# Designing a nanobody against a DUF5678 protein

The target is a DUF5678 domain-containing protein from Planctomycetota.

Target sequence: MDELLTTKEIEDRFAPDWVLIGEPQTDDEQRLLRGRVLFHSPDRDEVYRKAKELHLDRVAVRFLGTWPDDMALVL

Starting nanobody, numbered sequentially: QVQLVESGGGLVQPGGSLRLSCAASGSIVSLHNMGWYRQAPGEQRESVASMTTGGTTNYADSVKGRFTISRDNAKNTVALQMNSLKPEDTAVYYCHAERVHPREVMMYWGQGTQVTVSS

Here is the predicted structure of the unmutated complex.
Amino acid sequence: MDELLTTKEIEDRFAPDWVLIGEPQTDDEQRLLRGRVLFHSPDRDEVYRKAKELHLDRVAVRFLGTWPDDMALVL
Amino acid sequence: QVQLVESGGGLVQPGGSLRLSCAASGSIVSLHNMGWYRQAPGEQRESVASMTTGGTTNYADSVKGRFTISRDNAKNTVALQMNSLKPEDTAVYYCHAERVHPREVMMYWGQGTQVTVSS
């Protein structure tokens, strides 16, 4: 419970992985400000599958790597 | 914070119909991809129906032609009309919302509503 991290802290610790973030705190536009890292992987599909398995009320999935052309088409 | 609340579940005979409704807090339905998932005991959660913000729909093969997803942006609700129900449709049905940003996706789930189709 004491691992609620800002997006910068998450990037510093887990880049370039995809991360699953629980207890996300967001601004009024639903952009992520901080949260608890529950799972991370270089494989987007593994993280997305994990998000759907956990049945948590609210989660975020965030990409911490570089911006590839094919990621833009998928998101 | 965004919250989703399902309603409309219940017990119905095979061949019957139910209409599920998902009420969302705030004006989120117009800004999110919306969907319905279901999970039977001992099974993996599966997508049943989805609708993008642009109105594109997708259905699981097992429900195509029988289920219809719709959204009402003014009422901030999403519905799932379920017709010709079968015992294998028995599951807890979950409302789902996704808000896609360039580097992240926010995901929200409701608590679920039980649908039981019993002979």

All structures and binding effects here are model predictions, not experimental results.

## Trial 1: E98D and R103E

The starting nanobody was the first template. In its CDR3 loop, E98 had no stable target contact, while R103 hydrogen-bonded to the backbone of target F63 and G65 and lay near the like-charged R62. Predicted binding was greatly reduced. The model could not place the variant reliably, leaving the cause unclear.

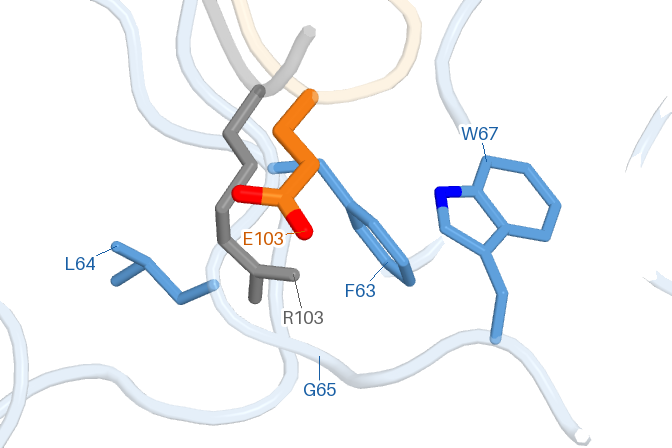
R103E beside target F63, L64, G65 and W67, with the old side chain gray, the new one orange and target residues blue. Each close-up shows one of several predicted models, with close polar atoms joined by dashes; only those that persist from model to model count as bonds in the text.

## Trial 2: R99Y and H101L

R99 rested against target Q30, and H101 touched Q30 and R31 while hydrogen-bonding to the E29 and Q30 backbone. Predicted binding was essentially unchanged, so the template stayed. Y99 still met Q30, but L101 only grazed the target, suggesting that the histidine's bonds were dispensable in this pairing.

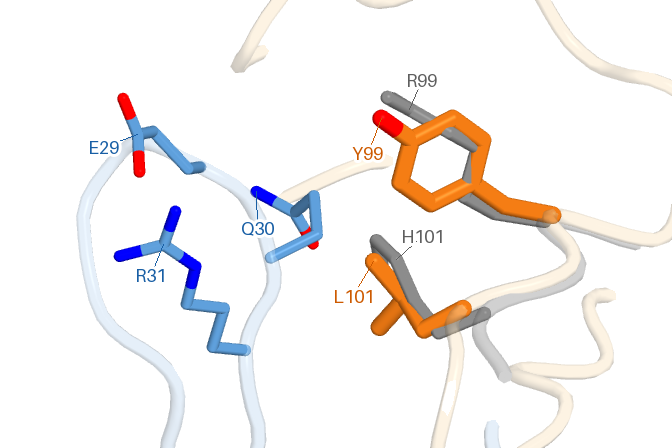
H101L and R99Y near target E29, Q30 and R31.

## Trial 3: E98D and Y108L

E98 lacked a steady partner, whereas Y108 hydrogen-bonded to target Q30 and leaned on R58. By the model, this variant was far less likely to bind. No dependable pose emerged. Both E98D variants had fared badly, but neither isolated that mutation.

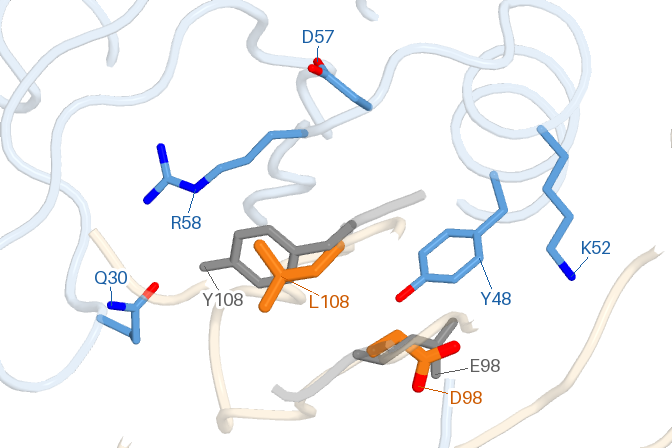
Y108L and E98D with target Q30, Y48, K52, D57 and R58.

## Trial 4: R99P and P102R

R99 touched target Q30, and P102 just brushed W67. The pair underperformed badly in silico and gave no trustworthy complex. Proline restricts the backbone, so relocating it may have reshaped CDR3.

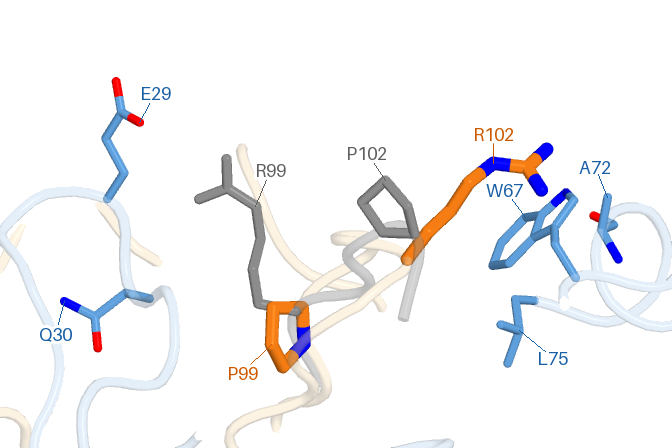
P102R and R99P laid onto the earlier design's pose, near target E29, Q30 and W67.

## Trial 5: E104L

E104 formed a salt bridge with target R62, hydrogen-bonded to the L32 backbone and lay against both residues. The mutation was expected to reduce affinity. L104 touched target A60 instead, and the nanobody's G-turn neighbor R103 lost its backbone bond to F63. Leucine offers neither charge nor side-chain hydrogen bonds, which probably explains the cost.

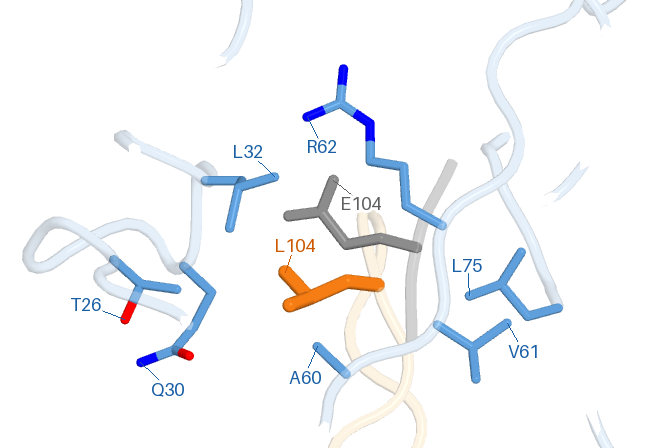
E104L among target L32, A60 and R62.

## Trial 6: E98Y and E104P

E98 had no lasting contact, while E104 linked target L32 and R62. Predicted binding fell steeply, and the variant's placement was uncertain. Proline cannot supply the glutamate's polar bonds, though E98Y may also have contributed.

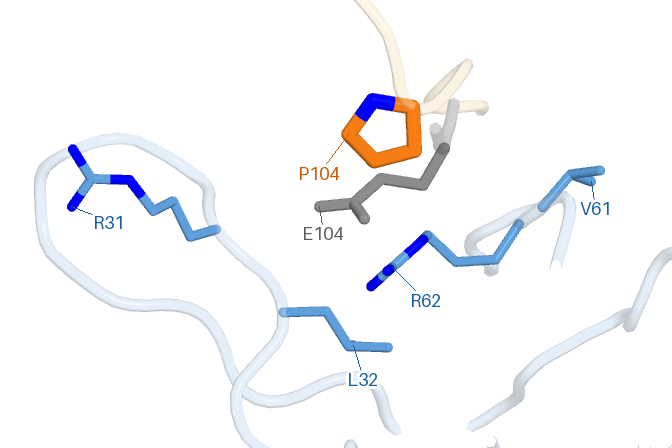
E104P beside target R31, L32, V61 and R62.

## Trial 7: R99Q and R103G

R99 lay against target Q30, and R103 bonded to the F63 and G65 backbone near R62. This variant outperformed the template in silico and replaced it. Q99 stayed on Q30 and added a hydrogen bond to the E29 backbone, while G103 kept the backbone bond to F63. Removing a positive charge near R62 may have relieved repulsion, but the mutations were not tested separately.

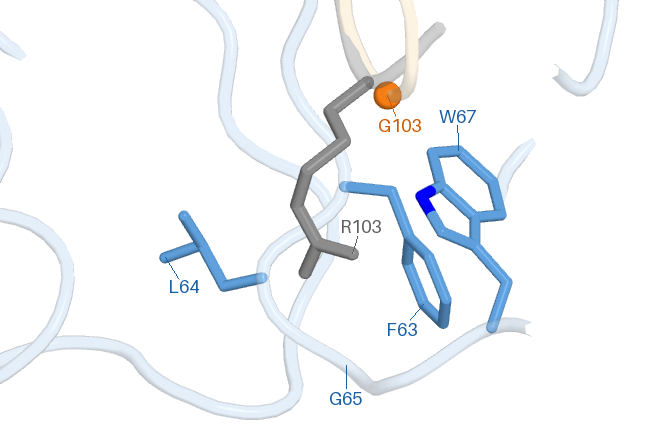
R103G beside target F63, L64, G65 and W67.

## Trial 8: M107H

M107 sat against target Y48, V59 and V61, pairing backbones with V59. The mutation was expected to enhance affinity and joined the template. H107 kept that pairing and the Y48 and V59 contacts, gave up V61, and gained a hydrogen bond to Y48. That bond is the likeliest explanation: a compact polar ring could both rest against the tyrosine and bond to it.

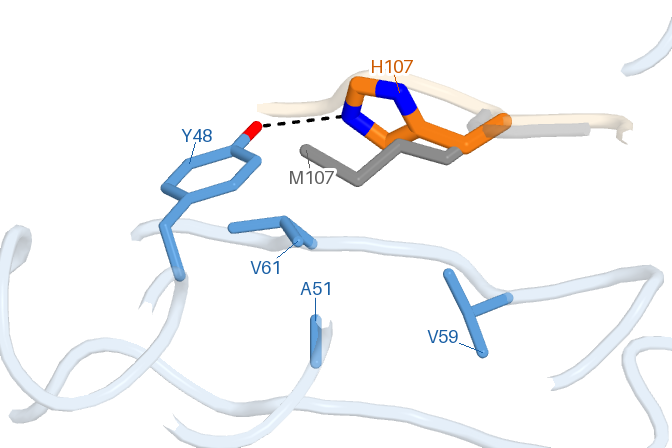
M107H among target Y48, A51, V59 and V61.

## Trial 9: H101N and V105I

H101 bonded to the backbone of target E29 and Q30 and touched R31, while V105 paired backbones with V61. The model rated this variant less likely to bind. I105 preserved its pairing, but N101 lost the E29 bond and G103 lost its bond to F63. The loop may have shifted, through either mutation.

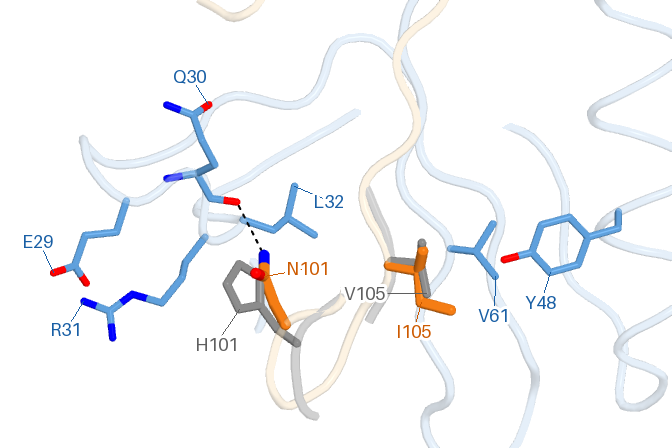
H101N and V105I with target E29, Q30, R31 and V61.

## Trial 10: S27D and V105Q

S27, in CDR1, skimmed target Q30, and V105 bonded to the V61 backbone. Predicted binding was sharply reduced, with no convincing pose. Glutamine favors strands less than valine does, and aspartate may have brought negative charge near target E29, but both explanations are speculative.

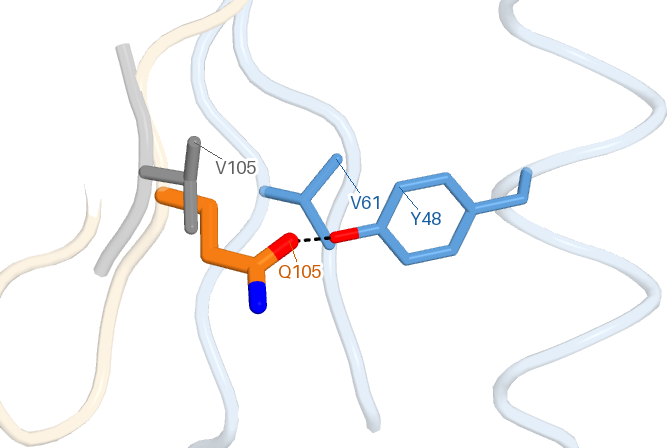
V105Q near target Y48 and V61.

## Trial 11: H107F and Y108L

H107 hydrogen-bonded to target Y48 and paired with V59, while Y108 bonded to Q30 and touched R58. The variant underperformed by a wide margin in silico. F107 reached K52 and V61, and L108 still met R58, but both side-chain hydrogen bonds disappeared. Added nonpolar contact apparently could not replace them.

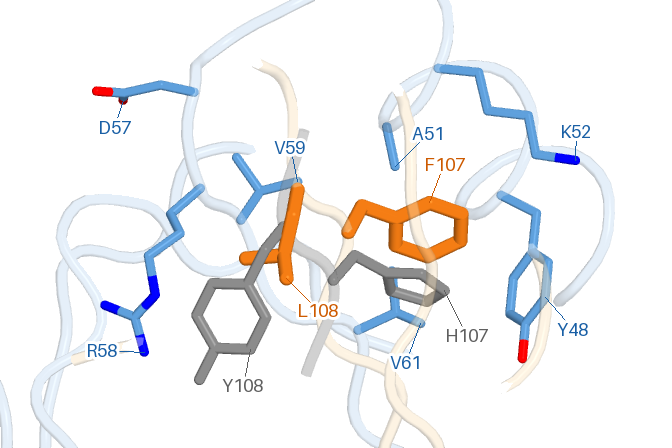
H107F and Y108L with target Y48, K52, R58, V59 and V61.

## Trial 12: E104D and H107I

E104 engaged target L32 and R62, and H107 engaged Y48 and V59. Together, the mutations were expected to reduce affinity greatly. The shorter D104 kept the R62 salt bridge but no longer reached L32, while I107 touched Y48, V59 and V61 without bonding to Y48. Either loss could have mattered.

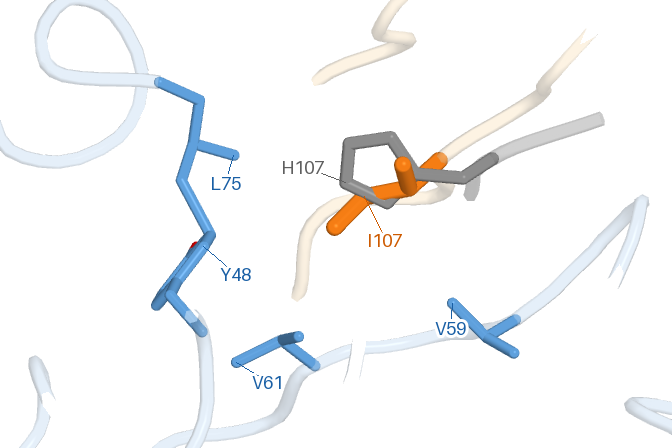
H107I among target Y48, V59, V61 and L75.

## Trial 13: S27G and H107Y

S27 lightly touched target Q30, and H107 lay against Y48 and V59. Binding became much less likely by the model, which found no reliable arrangement. Tyrosine can hydrogen-bond but may be too long here; glycine could also have loosened CDR1.

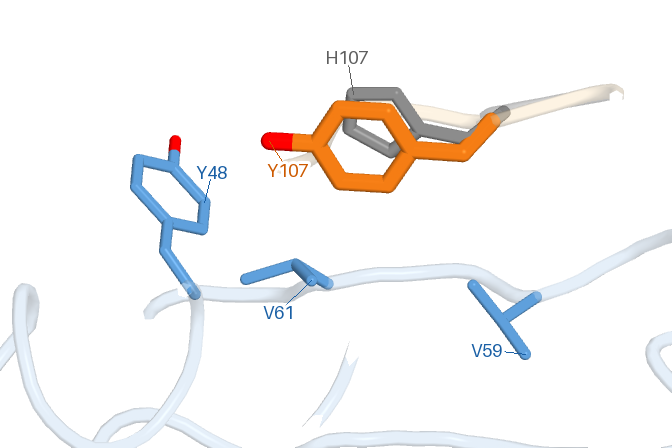
H107Y beside target Y48, V59 and V61.

## Trial 14: H107F

H107, which hydrogen-bonded to target Y48, was changed alone. Predicted binding was greatly reduced. F107 spread across Y48, A51, K52, V59 and V61, yet the Y48 bond vanished, as did the bond from nanobody Y108 to target Q30. This site seems to reward histidine's size and polarity over broader hydrophobic contact.

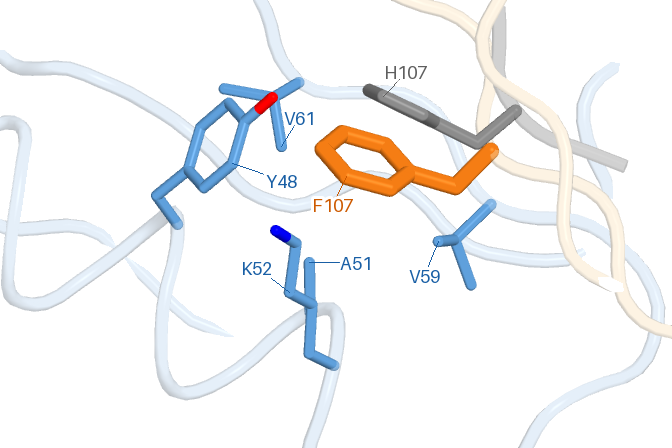
H107F among target Y48, A51, K52, V59 and V61.

## Trial 15: H101R and H107M

H101 contacted the target's E29–R31 loop, and H107 bonded to Y48. The variant underperformed in silico. R101 retained the bonds to the E29 and Q30 backbone but placed positive charge near R31. M107 regained V61 and lost the Y48 bond, reversing trial 8, which alone might explain the decline.

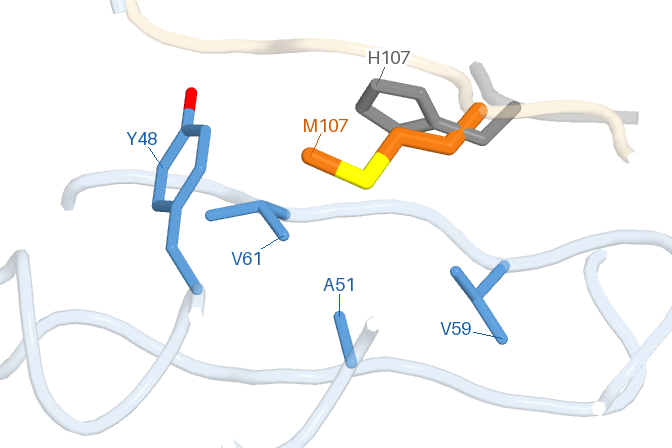
H107M among target Y48, A51, V59 and V61.

## Trial 16: H101N and E104L

H101 bonded to the backbone of target E29 and Q30, while E104 bonded to L32 and R62. Predicted binding dropped substantially. N101 scarcely reached Q30, and L104 lay against L32, A60 and R62 without polar bonds. G103 also lost its F63 bond. As in trial 5, leucine seemed a poor substitute for glutamate, though H101N may have added to the loss.

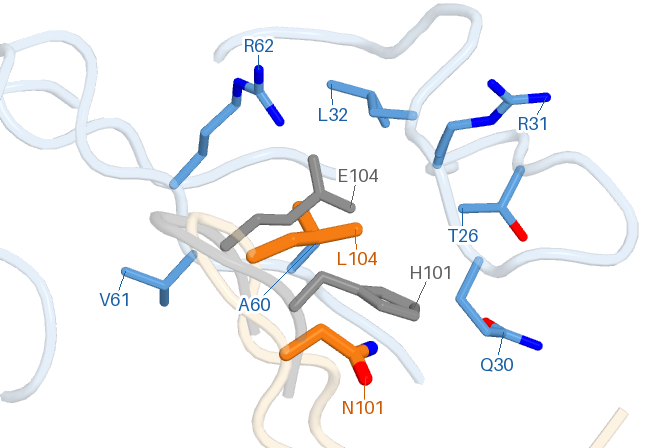
E104L and H101N with target Q30, R31, L32, A60 and R62.

## Trial 17: I28S and Q99R

I28, in CDR1, had no persistent target contact, and Q99 rested on target Q30. The pair was expected to enhance affinity and was kept. The restored R99 touched and hydrogen-bonded to both the E29 backbone and Q30. S28 made no steady contact, but neighboring S27 gained a bond to Q30, while H101 and Y108 lost theirs. The benefit may reflect arginine's reach, a CDR1 adjustment or both.

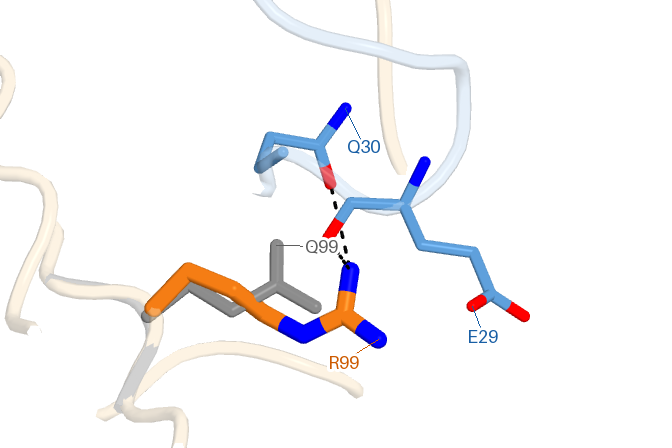
Q99R beside target E29 and Q30.

## The best design

The trial 17 variant was best overall. Carrying I28S, R103G and M107H, it far outperformed the starting nanobody in silico, with a confidently modelled interface.

Final sequence: QVQLVESGGGLVQPGGSLRLSCAASGSSVSLHNMGWYRQAPGEQRESVASMTTGGTTNYADSVKGRFTISRDNAKNTVALQMNSLKPEDTAVYYCHAERVHPGEVMHYWGQGTQVTVSS

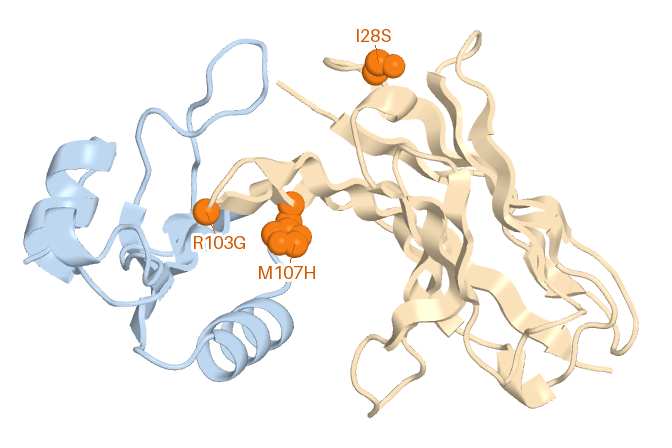
The whole final complex, with the target pale blue, the nanobody pale orange and side chains that differ from the start as orange spheres.

## What this target wants

The predictions favor a CDR3 that runs along the target like an extra strand, with nanobody G103, V105, H107 and W109 bonding to the backbone of target F63, V61, V59 and D57, respectively.

The clearest side-chain preferences are histidine at 107, compact and able to bond to target Y48, and glutamate at 104, long enough to link R62 with the L32 backbone. Hydrophobic M106, never varied, covers target P24, T26, L32 and A60, while aromatic Y108 rests on Q30 and R58. Nanobody S27, R99 and H101 supply polar contacts to the E29–R31 loop, although 99 and 101 tolerated some change. Glycine suffices at 103, where the backbone makes the bond.

The predictions argue against nonpolar replacements at 104 and 107, even those that touch more of the target. On weaker evidence from paired mutations, they also discourage changing E98, V105 or Y108, adding proline to CDR3, and placing positive charge beside target R31 or R62.